The starting design was a 91-residue minibinder set against a cytochrome c domain-containing protein from Myxococcota. All structures and outcomes here are computed predictions, with no experiment behind them.

Target sequence: MRPSILALSVLLAGACYDPVHADEVAALGPETPGIPEGPTHRAGQRCTTCHGGRGPSDTEYSLAGTVSRTRGKPEPLVDGTVSFTDAAGKTISATTNSVGNFWITKDSFDPVFPVRVTLQGEGIFRRMTTSIGRDGGCATCHRAEGSDPQHTGPIFLRLE

Starting binder: MTVEEAVKKVVEMVEEIYEDAKKLGDDFPIYFSEIYSEGGEEVLRVEWEKETGIYEIEIDEEVLKDEEDREEFIRLAEKLLKEKGFKVEFV

Predicted complex (target, then binder):
Amino acid sequence: MRPSILALSVLLAGACYDPVHADEVAALGPETPGIPEGPTHRAGQRCTTCHGGRGPSDTEYSLAGTVSRTRGKPEPLVDGTVSFTDAAGKTISATTNSVGNFWITKDSFDPVFPVRVTLQGEGIFRRMTTSIGRDGGCATCHRAEGSDPQHTGPIFLRLE
Amino acid sequence: MTVEEAVKKVVEMVEEIYEDAKKLGDDFPIYFSEIYSEGGEEVLRVEWEKETGIYEIEIDEEVLKDEEDREEFIRLAEKLLKEKGFKVEFV
Repeated sequence: MRPSILALSVLLAGACYDPVHADEVAALGPETPGIPEGPTHRAGQRCTTCHGGRGPSDTEYSLAGTVSRTRGKPEPLVDGTVSFTDAAGKTISATTNSVGNFWITKDSFDPVFPVRVTLQGEGIFRRMTTSIGRDGGCATCHRAEGSDPQHTGPIFLRLE
Repeated sequence: MTVEEAVKKVVEMVEEIYEDAKKLGDDFPIYFSEIYSEGGEEVLRVEWEKETGIYEIEIDEEVLKDEEDREEFIRLAEKLLKEKGFKVEFV
């Protein structure tokens, strides 16, 4: 019997583990009961925690987020358009779905930062007044009020 | 931020909305933008409606905490924006 094969397998598995990032994934908590993994899951969470290339998902996003319809209300923006223009002048858009989620895969768009952002829908046009410097996970900054002093509120389309 | 910084920023925001509205034409009856202060709760906001032609400007107390500074901001921003031909109201 050759025990060296088992020892080699254990060493290789240990080398791939990142305990700090694994804790970040665990902190997101379990999936919502009744909502399977897929395009409508985990609305409002930082999508790039799992989809950022260091997480458990094989599908990597360069840009992702969730949009509310109205400031201070939980209703999602459905069929809004989020547009991104990178420092090389390339532009791409994504459409928000039934829970307000949008994403752009890294395979379809690998931006040159900084990235400028616009949001439009329902007769309203918004421009993000600053640019994205390095992190395409919009929930890194756009979180629920009072959750972290270094964050802004949720992304929304309408004031009222 | 300082009064001077807030005035400069609001003028930039109004001018950016003006240029976006020119480029996009009749597609959008409403434009707005906002900035947050460090910490994420404080807001300077500009909204423009095509129907009225008015730029509505809101500044949160936390952006300029001193009441005299907020009054100076309103006076200076209103003067400068009206000189540039913009119709403005402060909320």

The binder's first strand lay alongside a target strand, with backbone hydrogen bonds from Ile30 to target Gly123 and Phe125, and from Phe32 to Phe125. Binder Asp20, Leu24, Phe28 and Tyr31 gathered around Phe125, while Glu16 and Asp20, on the first helix, formed salt bridges with target Arg127. Farther along, binder Glu34 paired with target Arg126, and binder Arg45 rested on target Leu159, near the like charge of target Arg71.

## Mutant 1: F28T, Y36F

Together, F28T and Y36F were predicted to weaken binding relative to the start. Binder Phe28, in a loop, had covered target Gln120, Gly123, Ile124 and Phe125, but the small, polar threonine made no lasting contact. Binder residue 36 moved from target Thr152 to Thr129, the pose shifted, and Ile30 lost its backbone bond to target Phe125. Either change could have contributed.

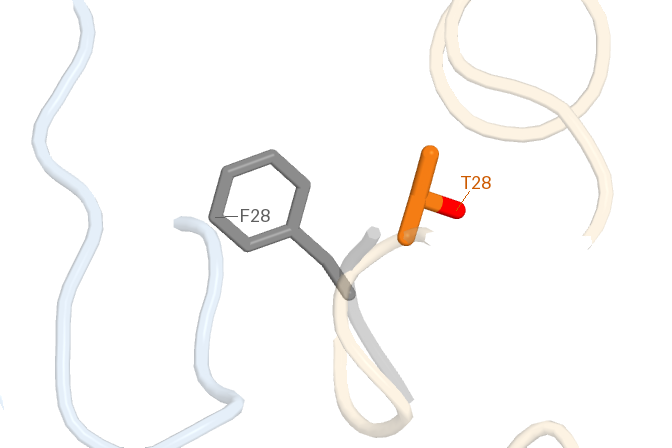
F28T, with the old binder laid onto the new pose, the old side chain gray and the new orange; target residues, blue in other close-ups, are too distant to draw. Dashes in these pictures mark polar contacts in a single prediction; the discussion ignores those that don't recur across predictions.

## Mutant 2: D20F, F28Y

This pair was far inferior to the start by the score, and no reliable pose emerged. D20F removed the helix carboxylate that had paired with target Arg127, and F28Y added a hydroxyl to a ring nestled against the target. Lost charge pairing and crowding were both plausible causes.

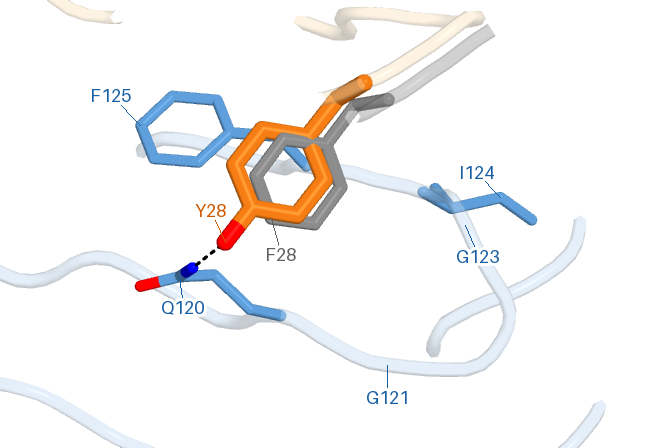
F28Y beside target Gln120, Gly123, Ile124 and Phe125.

## Mutant 3: Y31L, G40I, E41Y, R45D

These changes were predicted to weaken binding greatly, and the binder could not be placed with confidence. Its Tyr31 had leaned on target Phe125 and its Arg45 on Leu159, whereas loop residue Gly40 only grazed the target and Glu41 had no regular partner. Reduced packing or a stiffer loop may have been responsible.

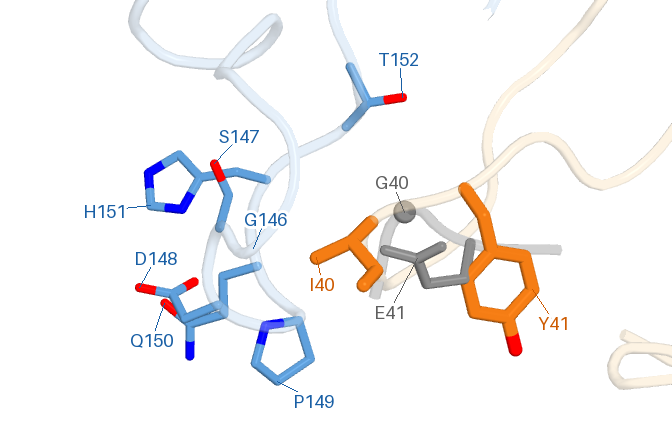
G40I and E41Y with the target stretch from Gly146 to Thr152.

## Mutant 4: F32Q, G40F, E42S, R45M

By the score, this mutant was about level with the start, which remained the best design so far. Binder Gln32 gave up the ring's contacts with target Phe156, Leu157 and Leu159, but gained a hydrogen bond to Arg126 and a backbone bond to Arg127. Binder Met45 lay against Phe156 and Leu159 and removed a positive charge near target Arg71, which now paired with binder Glu58. Residues 40 and 42 hardly engaged the target. Gains and losses may have cancelled.

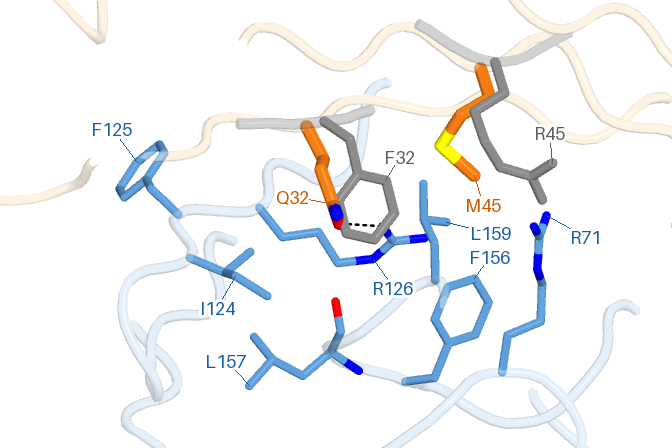
F32Q and R45M among target Arg71, Arg126, Phe156, Leu157 and Leu159.

## Mutant 5: E16W, I30Q, E41H, R45Q

Predicted binding was much weaker than for the start, with no dependable pose. Tryptophan could not reproduce the salt bridge from binder Glu16 to target Arg127, and I30Q put a polar side chain where isoleucine had met target Ile124. Both were likely costs, though inseparable from the other changes.

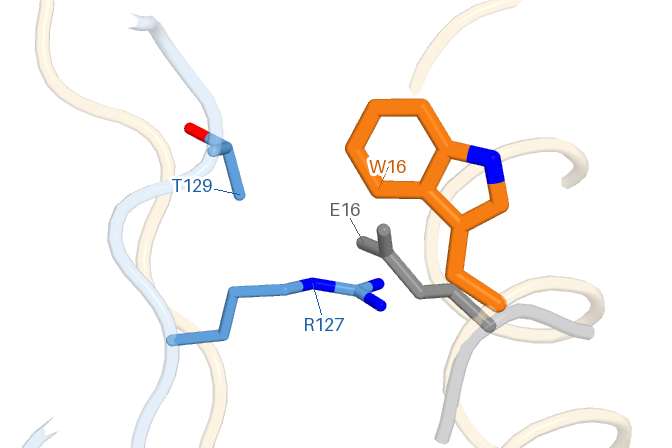
E16W near target Arg127 and Thr129.

## Mutant 6: F28L, G39E

F28L with G39E was inferior to the start by the score. Binder Leu28 still reached target Gln120 and Gly123 but no longer Ile124 or Phe125. Binder Glu39, like the glycine before it, only brushed target Pro149 and His151. The thinner packing seemed the likelier cause, despite a new backbone bond from binder Phe32 to target Arg127.

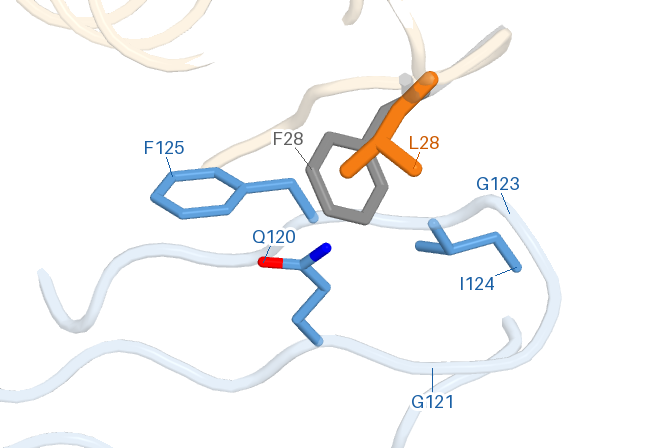
F28L with target Gln120, Gly123, Ile124 and Phe125.

## Mutant 7: E16M, I30W

The pair was predicted to weaken binding sharply, and the pose was uncertain. E16M took away a charged partner of target Arg127. I30W replaced a strand-favoring, beta-branched residue with a bulky ring, possibly disturbing the backbone pairing with target Gly123 and Phe125.

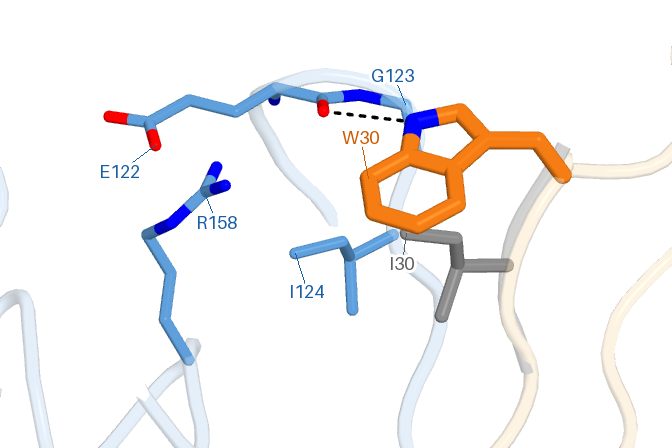
I30W beside target Glu122, Gly123, Ile124 and Arg158.

## Mutant 8: I30V, E34R

This mutant scored far below the start and gave no trustworthy pose. I30V merely trimmed the side chain that had touched target Ile124, but E34R reversed the charge of a residue paired with target Arg126. Repulsion between the arginines was a reasonable explanation, though E34R was not tested alone.

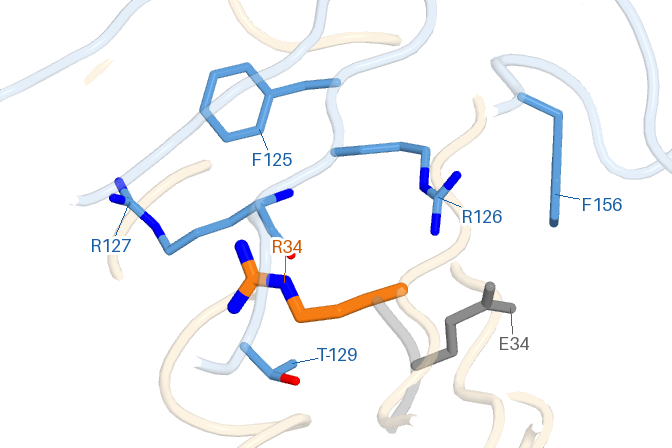
E34R, laid onto the earlier design's pose, with target Phe125, Arg126, Arg127, Thr129 and Phe156.

## Mutant 9: P29N, F32A, S33A, E34N

These changes were predicted to strengthen binding, and all were carried forward in the new best design so far. The strand pairing lengthened: binder Asn29 bonded backbone to backbone with target Gly123, Ala32 with Phe125 and Arg127, and Asn34 with Arg127 and Thr129. Binder Ala33 stayed marginal. Asn34 made a hydrogen bond to target Arg126, whose salt bridge passed to binder Glu47. Binder Glu58 also paired with target Arg71, and Tyr36 met target His142.

Removing a bulky ring and a proline, which has no backbone NH, may have let the strands fit more closely. No single change could be credited.

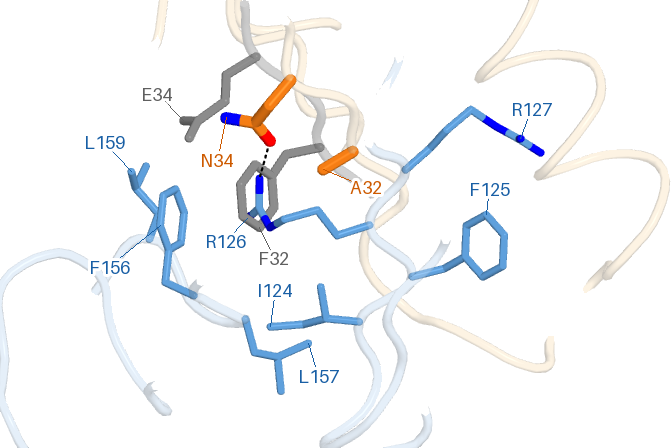
F32A and E34N with target Ile124 to Arg127, Phe156, Leu157 and Leu159.

## Mutant 10: A32M, N34F, E38Q, E41L

Against mutant 9, this combination was far inferior by the score, and its placement was unreliable. Larger hydrophobic side chains at binder positions 32 and 34 may have crowded the paired strands, and phenylalanine lacks a polar group to hydrogen-bond with target Arg126. The replaced loop glutamates had made little or no target contact.

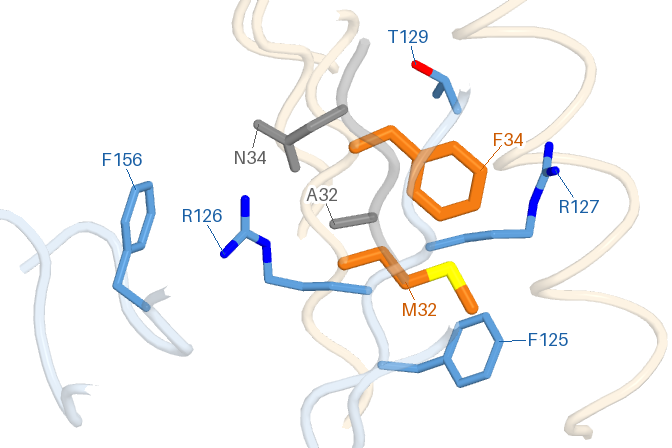
N34F and A32M near target Phe125, Arg126, Arg127, Thr129 and Phe156.

## Mutant 11: E16Q, F28Y, Y31W, E58D

A large weakening of binding was predicted relative to mutant 9. Binder Tyr28 and Trp31 touched the same target residues as their predecessors. Neutral Gln16, however, lost salt bridges to target Arg116 and Arg127, and the shorter Asp58 no longer reached target Arg71. The contacts pointed to lost charge pairing, without excluding a cost from the larger aromatics.

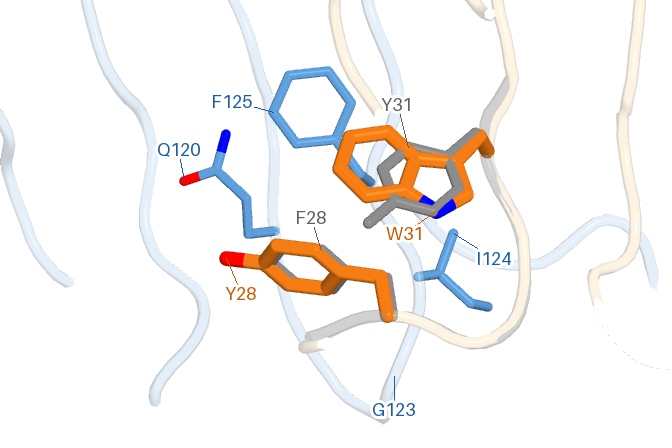
F28Y and Y31W with target Gln120, Gly123, Ile124 and Phe125.

## Mutant 12: I35M, E41G

I35M with E41G was superior to mutant 9 by the score, so both were kept in the best design so far. On the binder's first strand, Met35 lay against target Thr129 as isoleucine had. In the loop, Gly41 skimmed target His151 as well as Thr152. These small differences did not explain the gain.

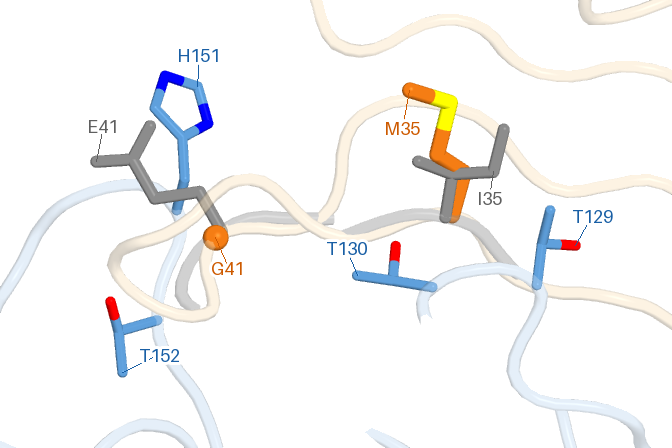
I35M and E41G beside target Thr129, Thr130, His151 and Thr152.

## Mutant 13: A32T, E47K

Compared with mutant 12, these changes were predicted to weaken binding. Binder Thr32 kept the backbone pairing and added a hydrogen bond to target Arg126. On the second strand, Lys47 still touched target Leu159 but lost the salt bridge to Arg126, and binder Glu58 parted from target Arg71. A positive charge probably suited this arginine-rich surface poorly.

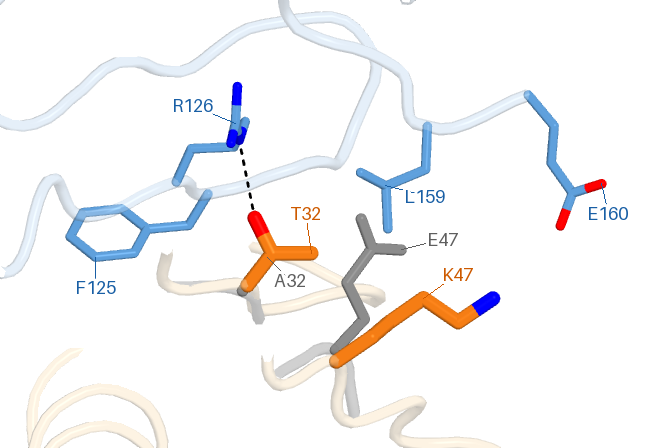
A32T and E47K with target Phe125, Arg126, Leu159 and Glu160.

## Mutant 14: A32Q, R45M

The score put this mutant far below mutant 12. Binder Gln32 retained the backbone bonds and hydrogen-bonded to target Arg126, while Met45 stayed on target Leu159. Arg126 switched its salt bridge from binder Glu47 to Glu42, which hardly accounted for so large a drop. Gln32 and Met45 had also appeared in mutant 4 without a net loss, but with other changes and against a different parent.

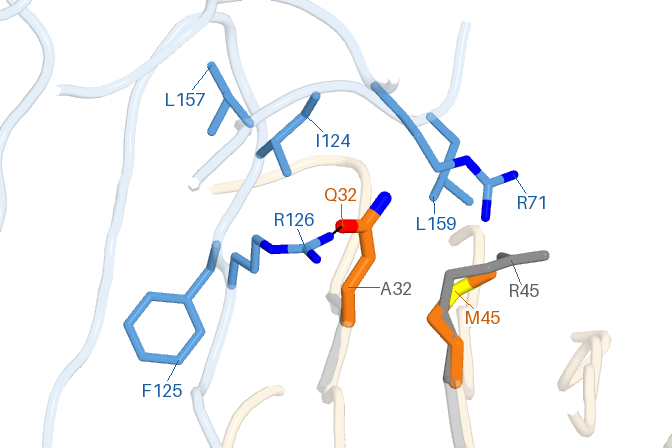
A32Q and R45M among target Arg71, Ile124, Phe125, Arg126, Leu157 and Leu159.

## Mutant 15: F28L, N29R, D60N, E62Y

Predicted binding was essentially unchanged from mutant 12, and the changes were not kept. Binder Leu28 lost target Ile124 but, unlike in mutant 6, held on to Phe125, perhaps explaining why it was tolerated. Binder Arg29 preserved the backbone bond to target Gly123, though it approached the like charge of target Arg158. Binder residues 60 and 62 remained outside the interface.

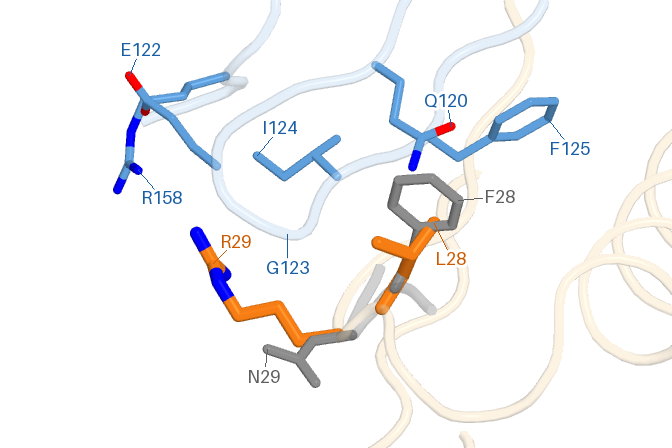
F28L and N29R near target Gln120, Gly123, Ile124, Phe125 and Arg158.

## The final design

Mutant 12 was the best overall, far superior to the start by the score and with a confidently predicted interface. It carried P29N, F32A, S33A, E34N, I35M and E41G.

Final binder: MTVEEAVKKVVEMVEEIYEDAKKLGDDFNIYAANMYSEGGGEVLRVEWEKETGIYEIEIDEEVLKDEEDREEFIRLAEKLLKEKGFKVEFV

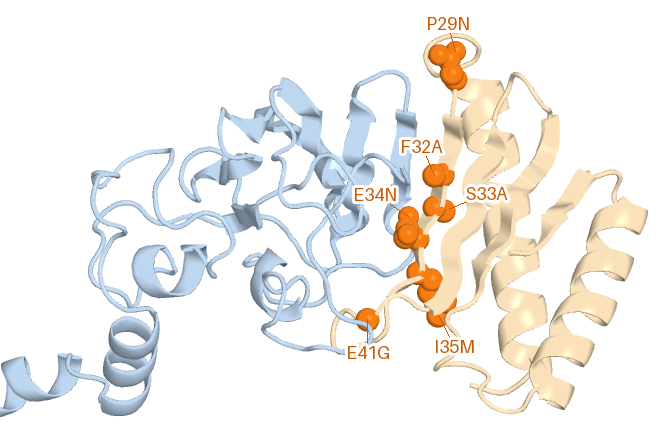
The final complex, with the target pale blue, the binder pale orange and side chains that differ from the start as orange spheres.

## What this target wants

The predictions favored a binder strand, residues 29 to 34, pairing with the target backbone from Gly123 to Thr129. The best combination had a small alanine at 32 and asparagines at 29 and 34. Around it, binder Leu24, Phe28 and Tyr31 supplied hydrophobic cover for target Phe125, Ile30 met Ile124, Met35 met Thr129, and Tyr36 lay against Met128 and His142.

They also favored acidic binder residues within reach of the target's arginines: Glu16 and Asp20 for Arg127, Glu47 for Arg126, and Glu42 and Glu58 for Arg71.

The predictions argued against removing the acids at 16, 20 or 47, shortening Glu58, placing positive charge near target Arg126, replacing Ile30 or Tyr31, or enlarging Ala32 and Asn34. At 28, no alternative improved on phenylalanine. Since every mutant combined changes, these preferences for single positions remain inferences.